The target is a bacterial HicB family antitoxin, from a type II toxin-antitoxin system.

Target sequence: MRYPIAIEPGTDGSAYGVIVPDLPGCFSAGNTLDEAVANAEEAILLFLEDAIEEGTMPPAASTLEALRSRADFSGWTWALANVDLAKLSTKAVRVNITVPDRLLTAIDSYAERHGETRSGFLTRAAMEAMRAA

The binding site spans several strands, neighbouring loops and one face of a helix. The binder is an antibody Fv with a heavy chain (HC) and a light chain (LC), each numbered sequentially.

Starting design: VH: EVKLVESGPELKKPGETVKISCKASGFISTYDVINWVKQAPGKGLKWMGWIDIEYGEPTYADDFKGRFAFSLETSASTAYLQINNLKNEDTATYFCARQPASGLMQQYWGQGTTLTVSS VL: DIVMTQAPATLSVTPGDRVSLSCRASQSVYSNAYWYQQKSHESPRLLLKYVSIRDSGIPSRFSGSGSGSDFTLTINSVEPEDVGMYYCQNIVYPPRTFGGGTKLEIK

Here is the predicted structure of the unmutated complex.
């Protein structure tokens, strides 16, 4: 699952501030860009854990194109924070399911290309399907 | 420079309603949130929840779902905390705090509003 | 809810001492912990963001360390003006609970 993040332009010796536009109240910072992105991914993961525990669906991610046009972010750096839902700290329950073999192969290939596990993909897809309903 | 100014002290009776204001001066990003924090006399800080600026959507901690309502008047740059059906246990100082969207931006607190609820 | 447990409840020190305040989360909050100072009859003041990043204007004698569930605020050389309450807060996992506080006082 990927959320757009906006990284505040820093000055020499400054930390980097990060906004997650789709998740009000979710923010991070870091001393380097890599650290700021990693901290944002961590903050988003914790934000999503709370939403799932409360039974609420988190907001869908916006496209970068939709967000870049906003004047609020002129001069800011844009990135995509990749969050693996299999890392959620909520108690995971092991289940057995039957999936057509071709579909399972496609799921695993998609998940690998997008930095997800099988379980992470299935969790995200279920959340997205329930949100669209 | 951002400043948050809360309304003055309130003395109320059980069953009444109070509305505390928190007026922001200076720039407030639409991605900021306004937190509300309760501190009962002699006690620690208790997070009540927040309201986001862009949509005006409140989020409440479980203990504050029900009698408590957060709202905004964006034209006046003011956030409100309303407490209905006041109880003696609502006696506390209530702080508003701006949580900036960027983790680097400075956090600002209101001076606190003291509410006393007594019969 | 995440419980933030602070220790000690009260810390009595001499100016110039190096002191450490402990905060433990009941489950991991990674690096998502803030530290606040509150002097008598004042609003809380943010000291440290994300464990170790000092807020603007905070003296360098304040530093923070830790990750996961164990966090420490260190005051390298206590000044008389540092008297007050110190709170940690989980800043990402709602409810964004505060610890019970540590009172710092001068002997």
């Amino acid at each position: 699952m990927r959320y757009p993040i906006a990284i505040e332009p820093g000055t020499d010796g400054s930390a980097y501030g990060v906004i997650v536009p789709d998740l009000p109240g979710c923010f991070s910072a870091g001393n380097t860009l890599d650290e700021a992105v990693a901290n944002a991914e961590e903050a988003i993961l914790l934000f999503l854990e709370d939403a799932i525990e409360e039974g609420t669906m988190p907001p869908a991610a916006s496209t970068l194109e939709a967000l870049r046009s906003r004047a609020d972010f002129s001069g800011w750096t844009w990135a995509l924070a990749n969050v693996d839902l299999a890392k959620l700290s909520t108690k995971a329950v092991r289940v057995n399911i039957t999936v057509p073999d071709r579909l399972l192969t496609a799921i695993d290939s998609y998940a690998e290309r997008h930095g997800e596990t099988r379980s992470g993909f299935l969790t995200r897809a279920a959340m997205e399907a329930m949100r669209a309903a | 420079e951002v400043k948050l100014v809360e309304s003055g002290p309130e003395l109320k009776k059980p069953g009444e309603t109070v509305k505390i204001s928190c007026k922001a001066s200076g720039f407030i990003s639409t991605y900021d949130v306004i937190n509300w924090v309760k501190q009962a006399p002699g006690k620690g800080l208790k997070w009540m929840g927040w309201i986001d600026i862009e949509y005006g959507e409140p989020t409440y901690a479980d203990d504050f779902k029900g009698r408590f309502a957060f709202s905004l008047e964006t034209s006046a740059s003011t956030a409100y905390l309303q407490i209905n059906n006041l109880k003696n246990e609502d006696t506390a100082t209530y702080f508003c705090a701006r949580q900036p969207a960027s983790g680097l931006m400075q956090q600002y607190w209101g001076q606190g509003t003291t509410l006393t609820v007594s019969s | 809810d995440i419980v933030m447990t602070q220790a000690p409840a009260t810390l009595s020190v001499t100016p110039g001492d190096r002191v450490s305040l402990s905060c433990r989360a009941s489950q991991s909050v990674y690096s998502n912990a803030y530290w606040y100072q509150q002097k008598s009859h004042e609003s809380p003041r943010l000291l440290l963001k994300y464990v170790s990043i000092r807020d603007s204007g905070i003296p360098s004698r304040f530093s923070g360390s830790g990750s996961g569930s164990d966090f420490t605020l260190t005051i390298n050389s206590v000044e008389p003006e540092d008297v007050g309450m110190y709170y940690c807060q989980n800043i990402v996992y709602p409810p964004r609970t505060f610890g019970g506080g540590t009172k710092l006082e001068i002997k």

Initially, the HC covers the strands and loops around target Ile19 and Phe27, while the LC meets the helix around target Leu46. Residues marked HC or LC are the binder's. All structures and changes in binding described here are computed predictions, not measurements.

Imagine a design that differs from the start only by LC Asn32→Tyr. How would its affinity compare?

Predicted affinity is roughly unchanged. The asparagine grazes target Leu46, whereas the tyrosine, in a shifted pose, brushes target Phe27, Ser28 and Asn39. The larger ring apparently finds no firm seat, and the start remains the running best.

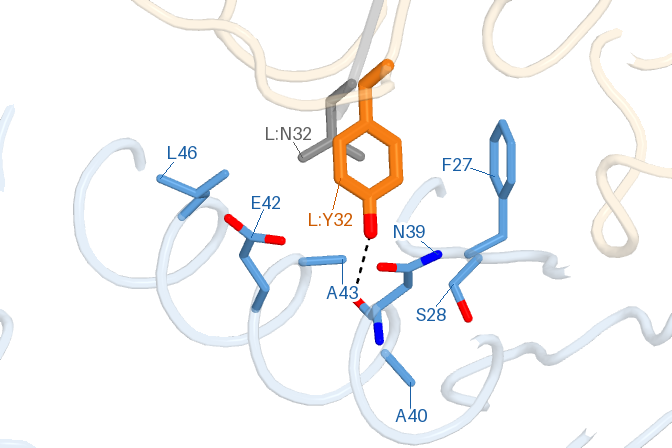
LC Asn32→Tyr near target Phe27, Ser28, Asn39 and Leu46, with the old side chain gray, the new one orange and target residues blue. Each close-up shows one of several predicted models, with close polar atoms joined by dashes; the text counts only contacts that most of the models share.

Does HC Tyr31→Val / HC Ser102→Arg / LC Tyr30→Thr weaken the interaction?

No, the modelled interaction is essentially unaffected. HC Val31 keeps only target Ile19 and Phe73 of the tyrosine's partners, HC Arg102 loses the hydrogen bond to target Glu8, and LC Thr30 lets go of target Leu46. A new hydrogen bond from HC Thr30 to target Asp72 may partly compensate. None of the substitutions is kept.

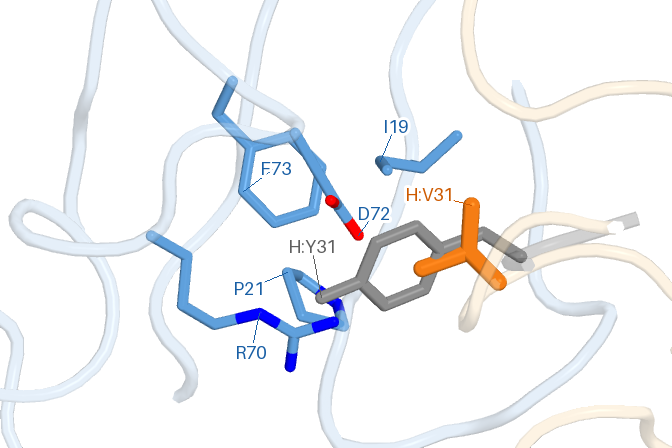
HC Tyr31→Val beside target Ile19, Pro21, Arg70, Asp72 and Phe73.

What is the predicted binding consequence of HC Ser102→His?

None. Histidine rests against target Trp76 instead of hydrogen bonding to target Glu8, which now bonds to the backbone of HC Gly103 and Leu104. The trade seems even, and serine stays.

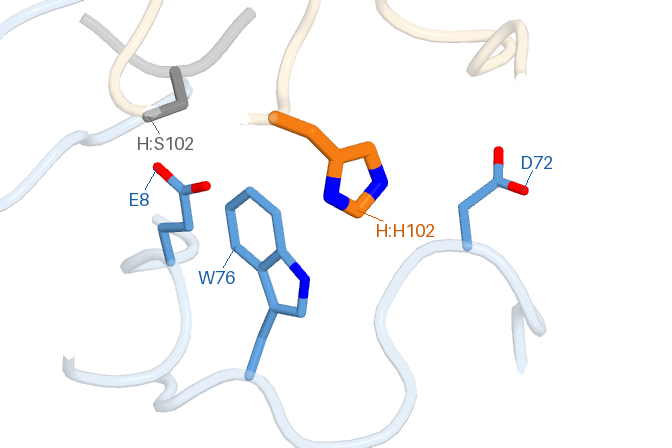
HC Ser102→His near target Glu8, Asp72 and Trp76, with the old binder laid onto the new pose.

Is the LC Pro94→Arg design a poorer binder than the running best?

No, it is predicted to be a better one. Proline, in the third LC binding loop, simply lies against target Asp50. Arginine adds a salt bridge and a backbone hydrogen bond to that residue and reaches target Glu54. Its positive charge, and a backbone NH that proline lacks, probably suit this acidic stretch of helix. The substitution is carried forward.

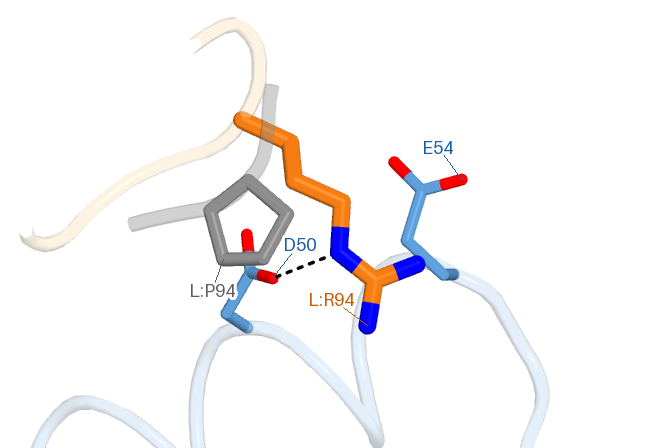
LC Pro94→Arg beside target Asp50 and Glu54.

Does LC Tyr93→Arg improve recognition of the target?

Yes, predicted recognition improves greatly. Tyrosine only skims target Leu46, Glu49 and Asp50, while arginine lies against the leucine and forms salt bridges with both acids. A long side chain with a charged tip seems well matched to this mixed surface. Some contacts lapse, including the salt bridge from LC Arg94 to target Asp50, but this design becomes the running best.

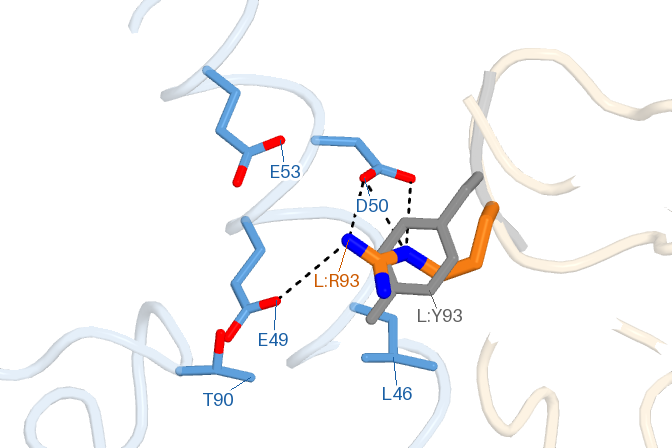
LC Tyr93→Arg beside target Leu46, Glu49 and Asp50.

How would LC Tyr30→His change engagement with the target?

It leaves computed engagement about the same. Tyrosine, in the first LC loop, leans on target Glu42 and Leu46. Histidine gains a hydrogen bond to the glutamate but loses the leucine, changes that plausibly cancel. Tyrosine is retained.

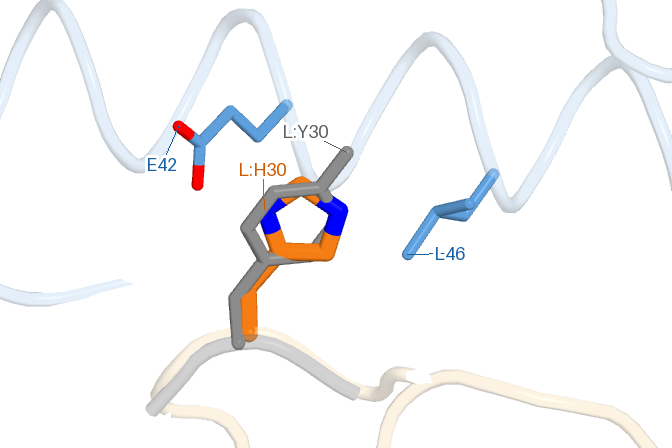
LC Tyr30→His beside target Glu42 and Leu46.

Suppose the running best carries HC Leu104→Met. How would its affinity compare?

Comparable affinity is expected. Leucine, in the third HC loop, covers target Ala15, Tyr16 and Gly17. Methionine sits against target Gly17 and Glu8, with a backbone hydrogen bond to the latter, while HC Glu54 loses its salt bridge to target Arg70. The running best stands.

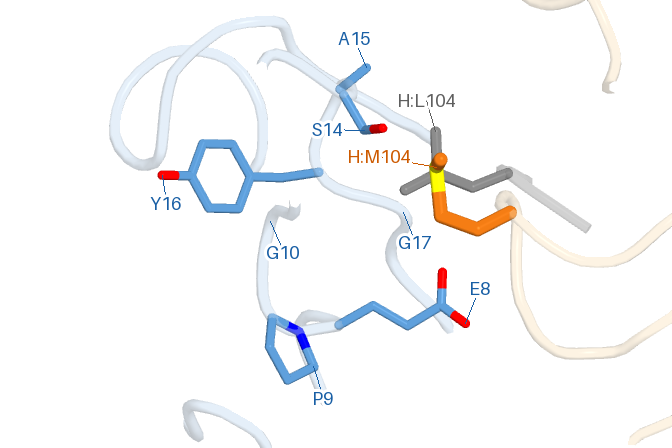
HC Leu104→Met near target Glu8, Ala15, Tyr16 and Gly17.

Does HC Val33→Ile / LC Arg93→Tyr / LC Arg94→Lys weaken the interaction?

Yes, the predicted interaction weakens sharply. HC Ile33 contacts target Gly25 and Phe27 in place of Pro24, and the LC loses its salt bridges to target Glu49, Asp50 and Glu54. The last of these comes from LC Arg94, and lysine keeps only the backbone hydrogen bond to target Asp50. Given the earlier single substitution, the return to LC Tyr93 probably explains much of the decline. The design is set aside.

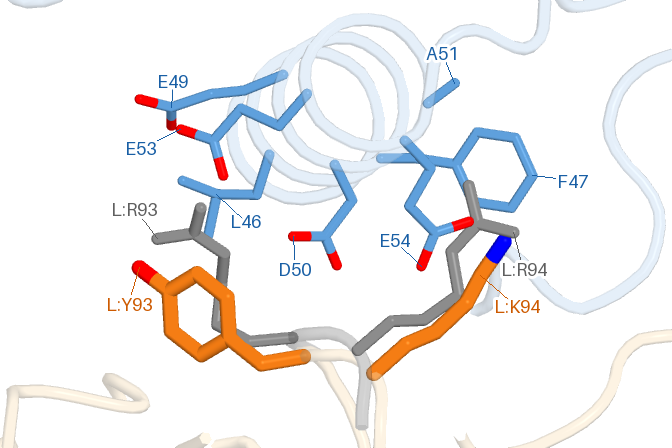
LC Arg93→Tyr / LC Arg94→Lys near target Leu46, Glu49, Asp50 and Glu54.

What verdict describes the predicted effect of HC Leu104→Val on binding?

Negligible. The shorter valine holds target Ala15 but no longer reaches Tyr16 or Gly17, and LC Ile53 also settles against that alanine. Leucine's extra reach appears to matter little, though it stays in the running best.

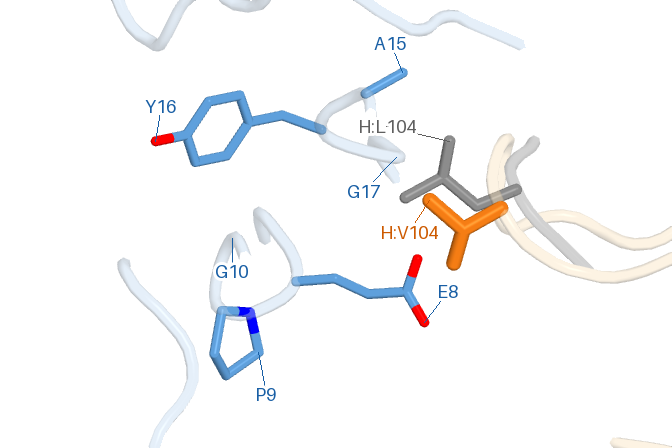
HC Leu104→Val beside target Ala15, Tyr16 and Gly17.

Is HC Tyr31→Leu / HC Val33→Ala / LC Val92→Ile a poorer binder than the running best?

Yes, it is predicted to be poorer, and it is dropped. HC Leu31 loses target Ile19, Pro21 and the hydrogen bond to Arg70, while HC Ala33 falls short of target Pro24. LC Ile92 touches target Ala43 and Leu46 just as valine does, but LC Arg93 slips off that leucine. Thinner packing overall may be responsible, though no single substitution can be blamed.

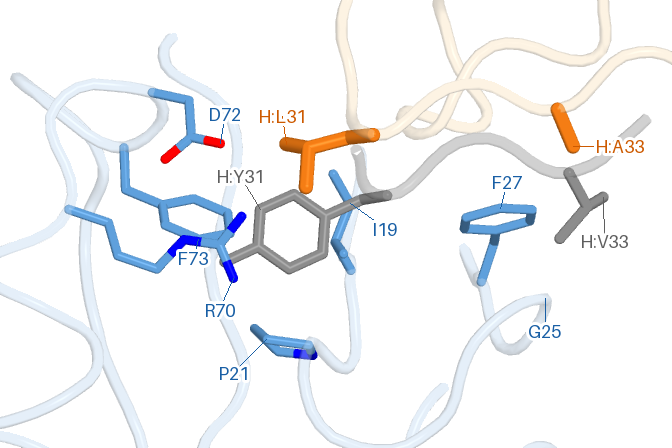
HC Tyr31→Leu / HC Val33→Ala near target Ile19, Pro21, Gly25, Arg70 and Phe73.

Does HC Pro100→Gly / HC Ser102→Ala / HC Met105→Asn improve recognition?

Yes, modelled recognition improves, and all three join the running best. HC Asn105 nestles against target Phe27, whereas methionine only brushes target Glu8. HC Gly100, like proline, hardly meets the target. HC Ala102 gives up serine's hydrogen bond to target Glu8, and the backbone of HC Gly103 and Leu104 takes over. Those backbone bonds also appear with HC His102 for no predicted gain, so they are unlikely to be the whole explanation. Glycine may help the loop settle, but the credit belongs to the set.

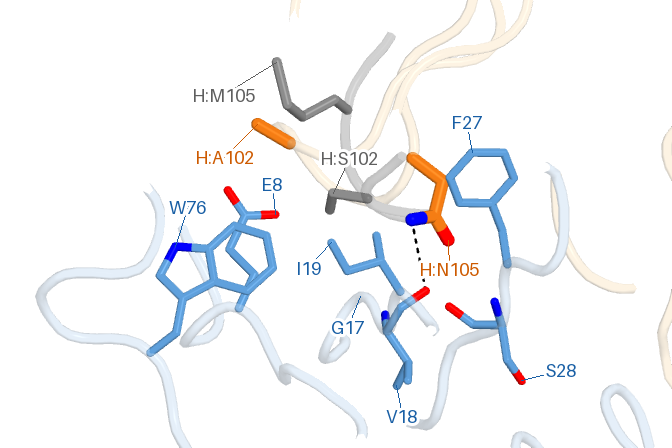
HC Ser102→Ala / HC Met105→Asn near target Glu8, Phe27 and Trp76, with the old binder laid onto the new pose.

How would HC Val33→Leu / LC Arg93→Asn / LC Arg94→Asp change engagement?

It weakens predicted engagement. HC Leu33 adds contact with target Phe27, and LC Asn93 hydrogen bonds to target Asp50, but both arginines' salt bridges disappear. LC Asp94 also puts a negative charge near target Asp50, and HC Trp50 and Asp52 lose their packing. Exchanging attraction for repulsion is a likely contributor, and the running best stays.

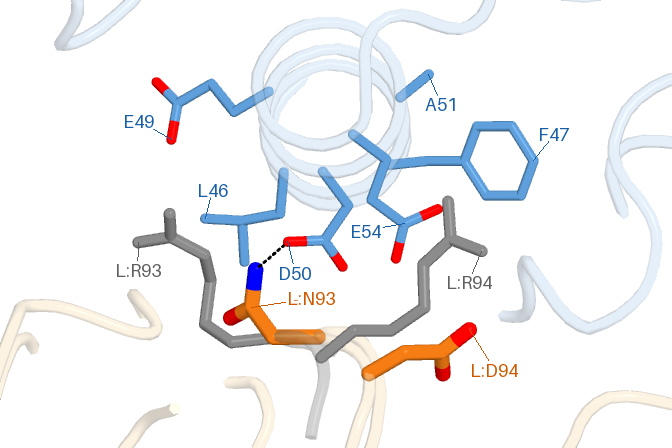
LC Arg93→Asn / LC Arg94→Asp near target Leu46, Glu49, Asp50 and Glu54.

Imagine HC Leu104→Val again, now in the altered HC loop. How would affinity compare?

Computed affinity is roughly unchanged. Valine loses target Tyr16 but keeps target Ala15 and the backbone hydrogen bond to Glu8, which does not use the binder's side chain. Leucine remains.

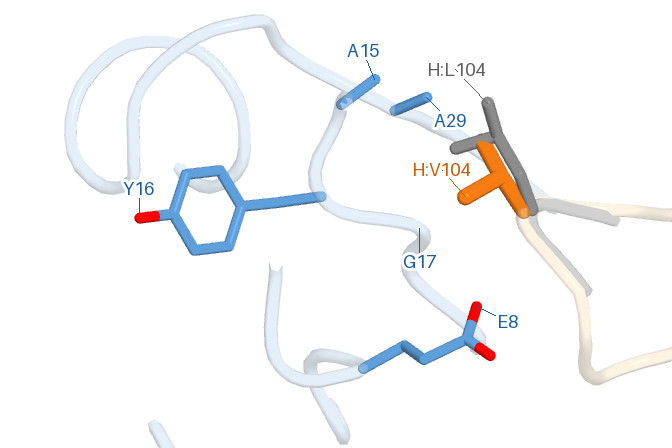
HC Leu104→Val beside target Glu8, Ala15 and Tyr16.

Does HC Asp52→Arg / LC Ser31→Lys / LC Arg93→Ser weaken the interaction?

Yes, it is predicted to weaken it, and it is not kept. HC Arg52 rests on target Pro24 as aspartate does, and LC Lys31 only grazes target Asn39 and Glu42. LC Ser93 loses the salt bridges to target Glu49 and Asp50 and scarcely reaches Leu46. That loss is the likeliest cause, and positive charge added elsewhere does not appear to replace it.

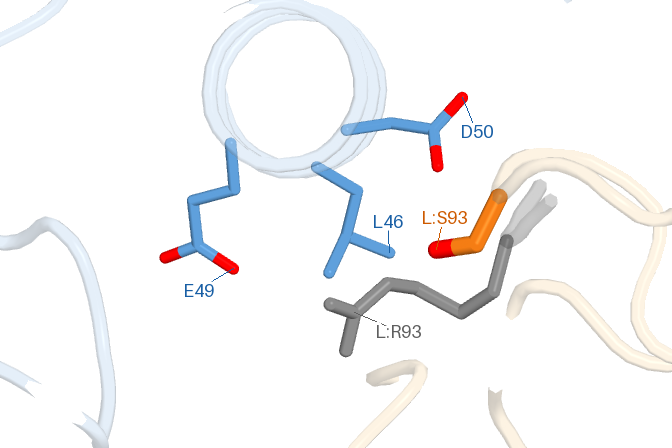
LC Arg93→Ser beside target Leu46, Glu49 and Asp50.

Which design is best overall?

It carries HC Pro100→Gly / HC Ser102→Ala / HC Met105→Asn / LC Tyr93→Arg / LC Pro94→Arg. It is predicted to bind far better than the start, with a confidently modelled interface.

Final design: VH: EVKLVESGPELKKPGETVKISCKASGFISTYDVINWVKQAPGKGLKWMGWIDIEYGEPTYADDFKGRFAFSLETSASTAYLQINNLKNEDTATYFCARQGAAGLNQQYWGQGTTLTVSS VL: DIVMTQAPATLSVTPGDRVSLSCRASQSVYSNAYWYQQKSHESPRLLLKYVSIRDSGIPSRFSGSGSGSDFTLTINSVEPEDVGMYYCQNIVRRPRTFGGGTKLEIK

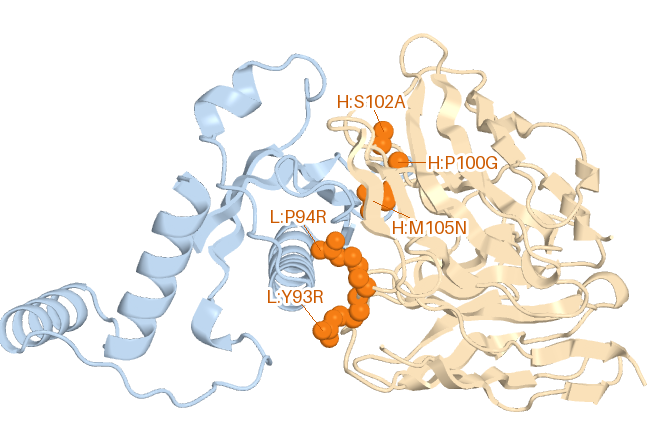
The final complex, with the target pale blue, the binder pale orange and side chains that differ from the start as orange spheres.

What does this target want from a binder?

Above all, the predictions favor long, positive side chains facing the acidic helix: LC Arg93 lying over target Leu46 to reach Glu49 and Asp50, and LC Arg94 beside target Asp50 and Glu54. They also favor HC Gly100, Ala102 and Asn105 together, in a loop that meets target Phe27 and offers its backbone to target Glu8.

The aromatic HC Tyr31, HC Trp50 and LC Tyr50 supply surrounding packing, though none is tested alone. There is latitude at HC position 104, where leucine, methionine and valine fare alike, and at LC position 30, which accepts tyrosine or histidine.

The predictions argue against replacing LC Arg93. With less certainty, since these changes come only in combinations, they also disfavor an acid at LC position 94 and shrinking HC positions 31 and 33 together.